The target is a bacterial Rrf2 family transcriptional regulator.

Target sequence: MRLLASTDLALRVLMYLAAQPPGPPVNVETLAAALGGQSRNHLHKIVQDLGALGMVRTMRGAGGGVLLAAPLDQVRVGELVRQLEGDQPIVECFRADGCCCTLIGNCRLSGFIHTAREEFYRSLDRHSVADCLPARRSALP

Starting minibinder sequence: SILEDKIRAHKSSIRFARFAIRNFRRFLREDPANARQYRRFIRMNQRKLRRYQRLLRRTQRALAAQ

A model of the two together, with the target as the first chain:
């Protein structure tokens, strides 16, 4: 299973914002630099998508940028990842009404793959996004 | 089963949409200067909520027909 690059980046944005002490919004240039020089256009889209999901909010003007909008201890990792991935099929199927791909030859394979994907999300849902943050140790100013 | 897994997935998406709506309704009260942003996101999530509720009912009917 491979996550979309945008999903990985979105999770990293949340982890970065959560690791910051309370303070002013983080501008997109700072995010781009912190996350390995990501494209500003890509980050703007990620921030927009995270905003739509209730995860961040944005502030305009001087001193503006991005803030967390959700208590991350209340966000299941699997639920968030599912939303970020969207309705992407793991396998291509020409005849979605039949659930069968002629190249694969039967519906059973598609069913097994679907079940595995649900187990993937269920496993992630054992953890909140906050559980992904480093423990508070060595966090000296 | 596949249908039971789909039902679980739809319920998860419904919970997430409701969570997002609740967060932004709070920010409408706490940060009215940015209300236009919050109302837009609430509306988007209300549409998602209705879509997944429809999908859930359809999938539940399909399961009951087995």
């Amino acid at each position: 299973m491979r996550l979309l690059a945008s999903t990985d980046l979105a999770l990293r944005v949340l982890m970065y914002l959560a690791a910051q002490p309370p303070g002013p919004p983080v501008n997109v240039e700072t995010l781009a630099a912190a996350l390995g020089g990501q494209s500003r256009n890509h980050l703007h889209k990620i921030v927009q998508d995270l905003g739509a999901l209730g995860m961040v909010r944005t502030m305009r003007g001087a001193g503006g940028g991005v803030l967390l909008a959700a208590p991350l201890d209340q966000v299941r990792v699997g639920e968030l990842v599912r939303q970020l991935e969207g309705d992407q099929p793991i396998v291509e199927c020409f005849r979605a009404d039949g659930c069968c791909c002629t190249l694969i030859g039967n519906c059973r394979l598609s069913g097994f793959i679907h079940t595995a994907r649900e187990e993937f999300y269920r496993s992630l849902d054992r953890h909140s996004v906050a559980d992904c943050l480093p423990a508070r140790r060595s966090a000296l100013p | 089963s596949i249908l039971e897994d789909k039902i679980r997935a739809h319920k998860s998406s419904i919970r997430f949409a409701r969570f997002a709506i609740r967060n932004f309704r709070r920010f409408l009260r706490e940060d009215p200067a940015n209300a236009r942003q919050y109302r837009r996101f609430i509306r988007m999530n209300q549409r998602k909520l209705r879509r997944y509720q429809r999908l859930l009912r359809r999938t539940q009917r399909a399961l009951a027909a087995q």

Nothing here was measured in a lab: every structure and every effect comes from a computer model's predictions.

Q: What happens when the binder's Asn23 changes to Phe and its Tyr38 to Leu?

A: This candidate is far less likely to bind, by the model, which cannot place it reliably. In the starting design, Asn23 on helix 1 grazes target Gly54 and Ala69 through Pro71, while Tyr38 on helix 2 hydrogen-bonds to target Arg57. Leucine cannot make that bond, and phenylalanine may crowd its neighbours, but either substitution could be responsible. The starting design remains the template, the best so far.

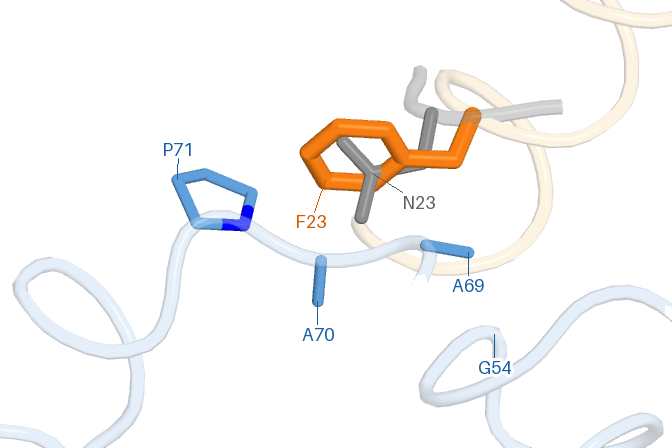
Binder Asn23 to Phe near target Gly54, Ala69, Ala70 and Pro71, with the old side chain gray, the new one orange and target residues blue. Dashes in these pictures mark polar contacts in a single prediction; the text goes by what most predictions agree on, which may be fewer bonds.

Q: How do Ile2 to Ser and Phe27 to Asp fare together?

A: The pair is predicted to be very damaging and is dropped. Ile2 rests against target Gly111 and His114, whereas serine makes no lasting contact. Asp27 gives up Phe27's contact with target Ala69 and forms a salt bridge with target Arg57. Meanwhile, binder Asp31 and Tyr38 lose their bonds to that arginine, so the new bridge may merely displace existing ones.

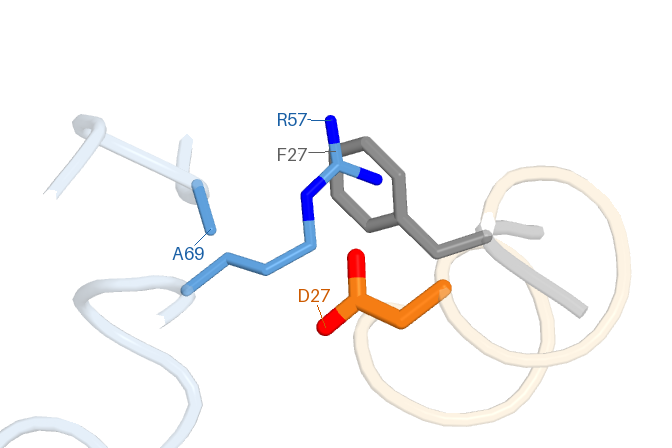
Binder Phe27 to Asp, with target Arg57 and Ala69.

Q: What about Phe19 to Leu with Met44 to Val?

A: These substitutions are expected to help, and the candidate becomes the template. Both reduce direct contact: Phe19 lies against target Ala70 and Val75, while leucine only brushes target Gln74 and Val75, and position 44 on helix 2 loosens against target Ala52. However, binder Phe16 gains contact with target Met55 and Val75. The smaller side chains may let it settle in, though neither can be credited alone.

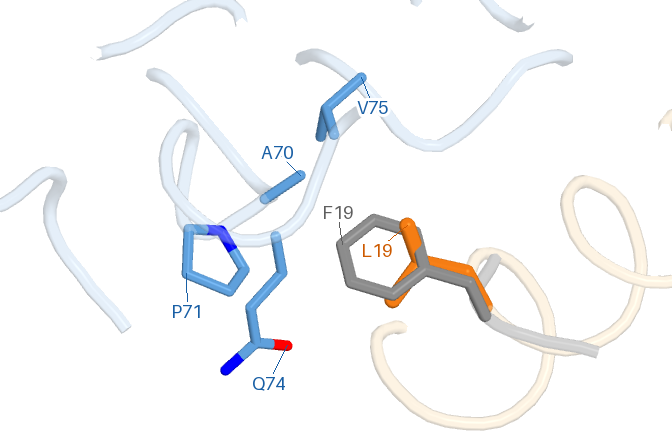
Binder Phe19 to Leu, with target Ala70, Pro71, Gln74 and Val75.

Q: What follows from Asp5 to Arg and Leu19 to Val?

A: Together they are expected to hurt badly, so the template stands. Arg5 still touches target Glu118 but loses Asp5's hydrogen bond to target Thr115. Valine at 19 seems too short to keep even leucine's light contacts, and binder Phe16 loses target Val75. Either substitution could account for the decline.

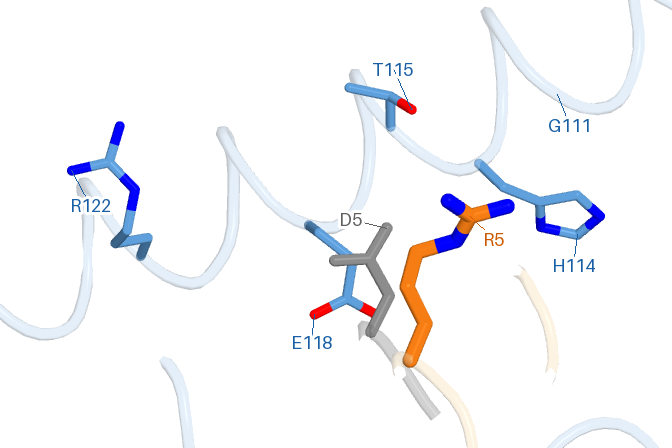
Binder Asp5 to Arg, with target His114, Thr115, Glu118 and Arg122.

Q: How does the binder respond to Arg8 to Ile and Phe27 to Tyr?

A: The combination is predicted to be tolerated, with no real gain, and is not kept. Isoleucine removes a positive charge near target Arg122 but only skims the surface. Tyr27 meets target Arg57 and Ala69 just as phenylalanine does. Relieving the apparent repulsion brings no net benefit in this pairing.

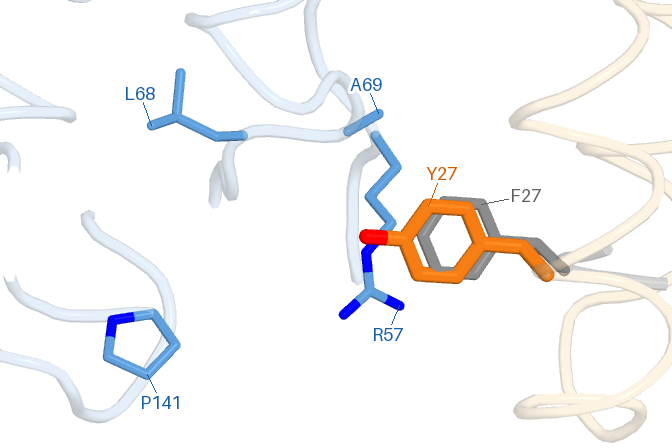
Binder Phe27 to Tyr, with target Arg57, Leu68 and Ala69.

Q: What does Ile2 to Met do on its own?

A: The candidate is about as likely to bind as the template, by the model, and is not adopted. Methionine keeps the contact with target His114 and loses the one with target Gly111. This tip of helix 1 apparently accepts either hydrophobic side chain.

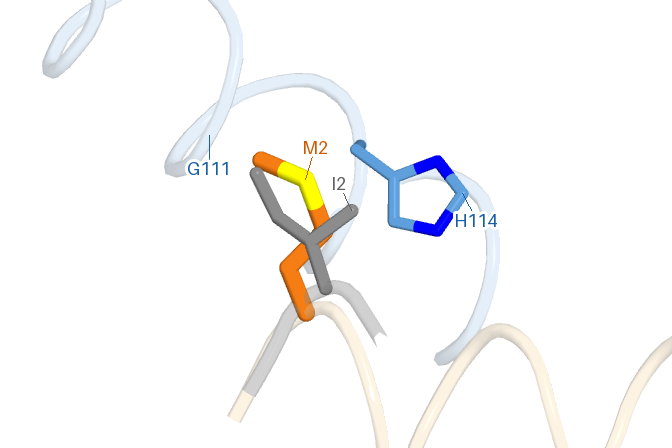
Binder Ile2 to Met, with target Gly111 and His114.

Q: And Ala9 to Ser?

A: This substitution is expected to hurt and is discarded. Both residues sit against target Arg82, and binder Ile2 loses target Gly111, which explains little. Serine is more polar and favors helices less than alanine, which may matter here in helix 1.

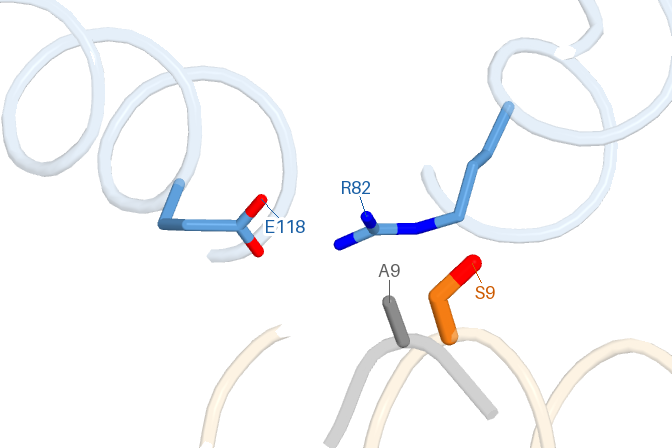
Binder Ala9 to Ser, with target Arg82 and Glu118.

Q: What is the effect of Phe16 to Tyr with Gln37 to Ile?

A: The pair is predicted to be severely damaging, leaving no trustworthy bound arrangement, and the template stays. Phe16 nestles among target Leu53, Met55, Val75, Glu79, Leu80 and Gln83, where an added hydroxyl may not fit. Isoleucine also cannot reproduce the hydrogen bond from Gln37 to the backbone of target Thr58.

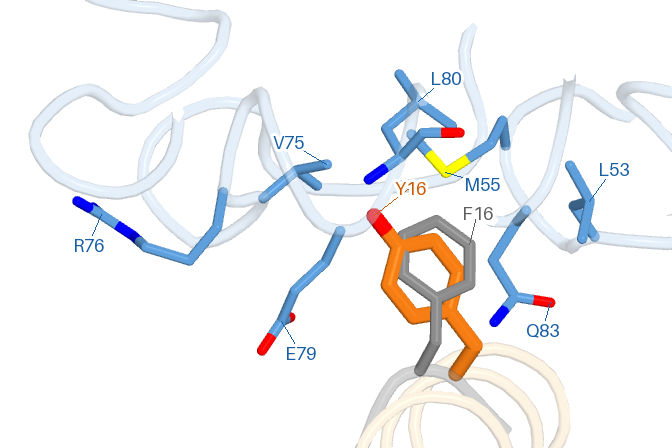
Binder Phe16 to Tyr, with target Leu53, Met55, Val75, Glu79, Leu80 and Gln83.

Q: How does Arg15 to Lys compare with the template?

A: It is less likely to bind, by the model, and is set aside. The salt bridge to target Glu79 survives, but binder Ile2 loses target Gly111 and binder Phe16 loses target Val75. Arginine's broad, flat charged group may position the helix better than lysine's amine.

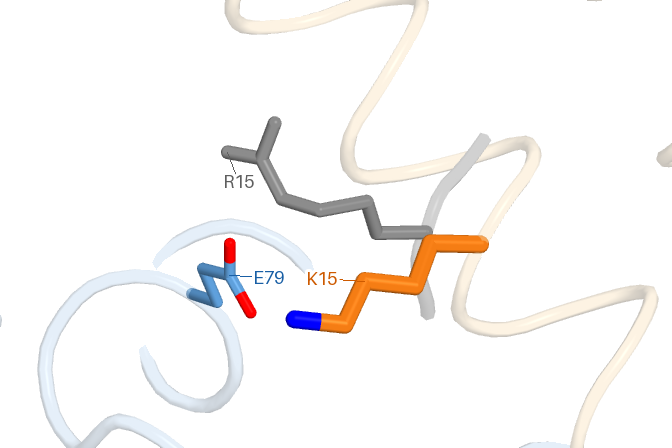
Binder Arg15 to Lys, with target Glu79.

Q: What comes of Ile2 to Thr with Phe16 to His?

A: A large penalty is expected: the pair is predicted to be damaging and is not kept. Thr2 has no stable contact where isoleucine met target Gly111 and His114. His16 hydrogen-bonds to the backbone of target Leu53 but loses target Met55, Val75 and Glu79. The new bond probably cannot repay the hydrophobic contact lost at these positions.

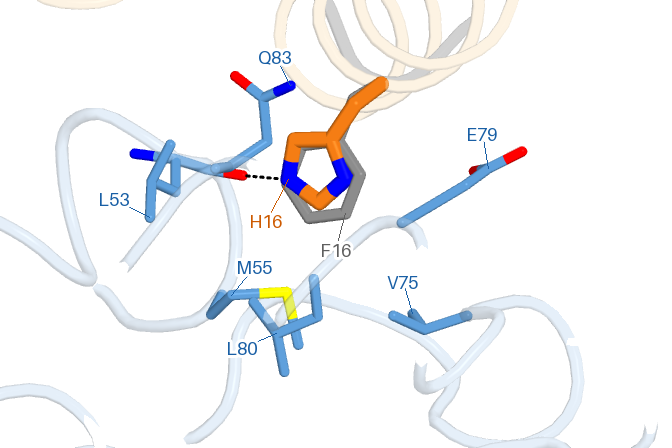
Binder Phe16 to His, with target Leu53, Met55, Val75, Glu79, Leu80 and Gln83.

Q: What does Phe27 to Leu do?

A: It is predicted to be advantageous and joins Leu19 and Val44 in the template. Leucine keeps target Ala69 and lets go of target Arg57. Nearby, binder Arg26 gains a hydrogen bond to the backbone of target Ala69, binder Asn23 meets target Ala70, and binder Leu19 firms up against target Val75, although binder Phe16 loses that valine. A smaller hydrophobic residue may let this end of helix 1 sit closer.

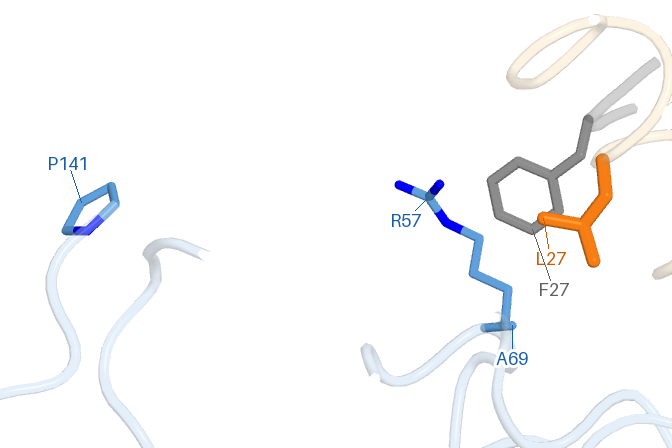
Binder Phe27 to Leu, with target Arg57 and Ala69.

Q: What about Asp31 to Asn and Ala33 to Asn, in the loop between the binder's helices?

A: The candidate is much less likely to bind, by the model, and is dropped. Neutral Asn31 only grazes target Arg57, where aspartate forms a salt bridge. Position 33 has no lasting contact either way. The lost charge pair is the likelier cause, though an effect on loop shape is possible.

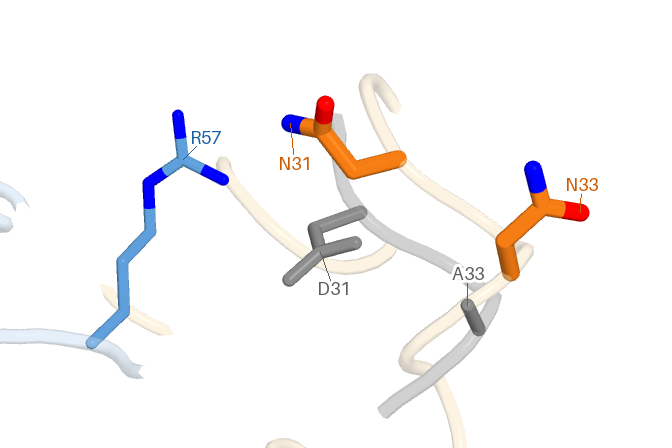
Binder Asp31 to Asn and Ala33 to Asn, with target Arg57.

Q: How does Asp5 to Tyr fare?

A: It is expected to hurt, so Asp5 stays. Tyrosine lies against target His114, Arg117 and Glu118 and hydrogen-bonds to that arginine, but gives up aspartate's bond to target Thr115. The extra contact does not pay, suggesting that the original bond or the negative charge matters more.

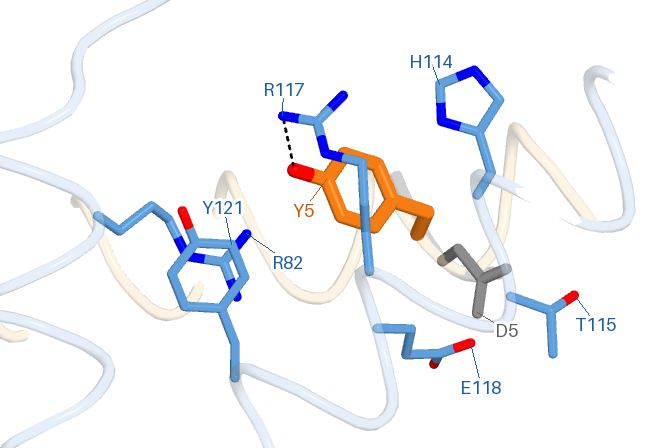
Binder Asp5 to Tyr, with target His114, Thr115, Arg117 and Glu118.

Q: What happens with Arg8 to Lys and Phe16 to Tyr?

A: The model finds no dependable placement for this candidate, which is far less likely to bind and is discarded. Lys8 retains the positive charge that sat near target Arg122. Tyr16 has now given this result with different partners, which points to its hydroxyl clashing with the patch around target Leu53 and Leu80, though it is never tested alone.

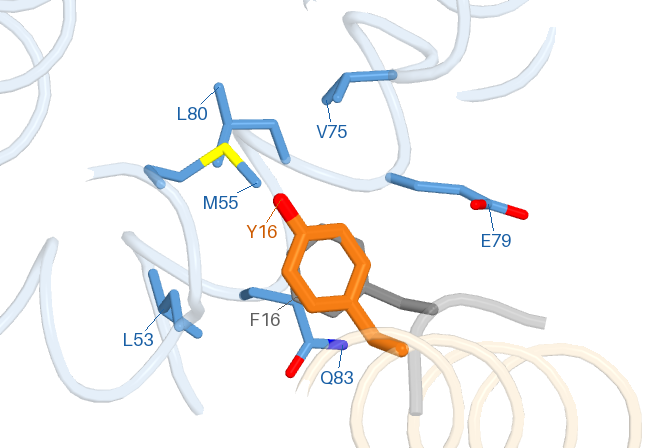
Binder Phe16 to Tyr, with target Leu53, Met55, Glu79, Leu80 and Gln83.

Q: And Phe16 to Ile with Asp31 to Ser?

A: These substitutions are predicted to be damaging and are not carried forward. Ile16 keeps target Glu79 and Gln83 but no longer reaches target Leu53, Met55 or Leu80. Ser31 loses the salt bridge to target Arg57. Either the underfilled patch or the missing charge could explain the result.

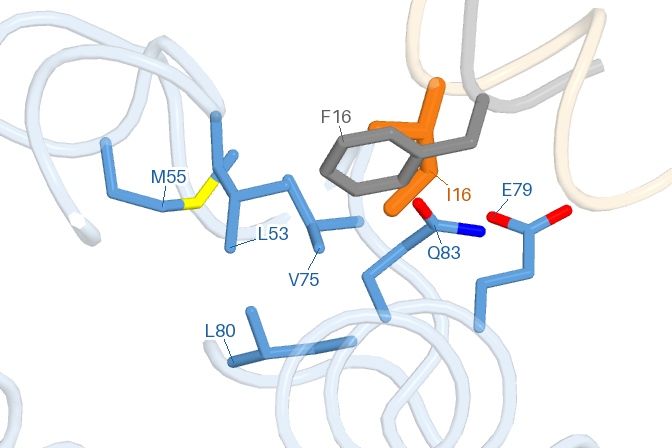
Binder Phe16 to Ile, with target Leu53, Met55, Glu79, Leu80 and Gln83.

Q: What do Ser13 to Asn and Leu19 to Phe do together?

A: They are expected to help, and this candidate becomes the template. Asn13 keeps serine's hydrogen bond to target Gln83. The restored Phe19 lies against target Met55, Pro71 and Val75, where leucine met target Gln74 and Val75. The ring may fill this hydrophobic surface better in the present template, but its contribution cannot be separated from that of Asn13.

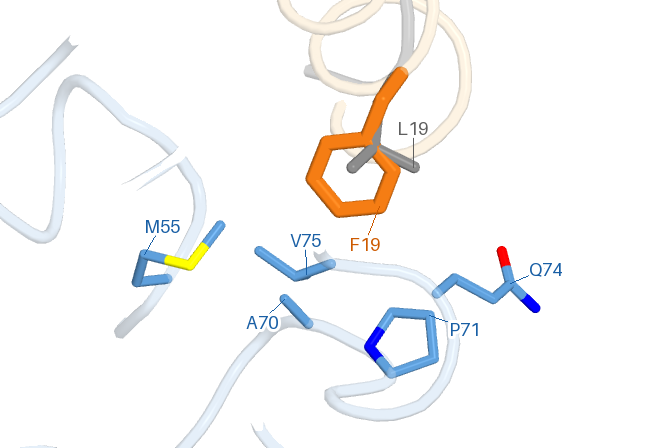
Binder Leu19 to Phe, with target Met55, Pro71, Gln74 and Val75.

That candidate is the best overall and, by the model, is far more likely to bind than the starting design. It carries Ser13 to Asn, Phe27 to Leu and Met44 to Val, with position 19 back at phenylalanine.

Final sequence: SILEDKIRAHKSNIRFARFAIRNFRRLLREDPANARQYRRFIRVNQRKLRRYQRLLRRTQRALAAQ

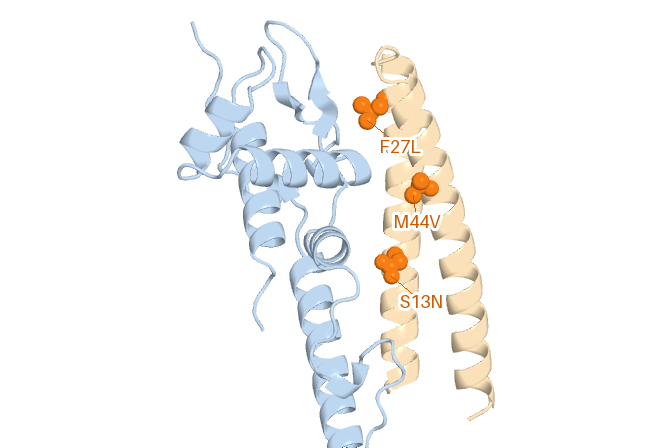
The final complex, with the target pale blue, the binder pale orange and side chains that differ from the start as orange spheres.

For this target, the predictions favor a hydrophobic core along binder helix 1: Phe16 against target Leu53, Met55 and Leu80, Phe19 or possibly leucine near target Val75, and leucine rather than an aromatic residue at 27 against target Ala69. Binder Phe24 and Phe41 add contact around target Gly51 through Gly54, though neither was varied.

Around that core, they favor binder Arg15 paired with target Glu79, Asp31 paired with target Arg57, Asp5 bonded to target Thr115, and a polar residue at 13 bonded to target Gln83. Binder Asn23 and Arg26 hydrogen-bond to the target backbone, position 2 suits a hydrophobic residue, and position 9 prefers alanine to serine.

The predictions argue against Tyr5, Ser9 and Lys15 in the binder. On the less direct evidence of paired substitutions, they also argue against replacing Phe16, removing the charge at 31, placing an acid at 27 or making position 2 polar.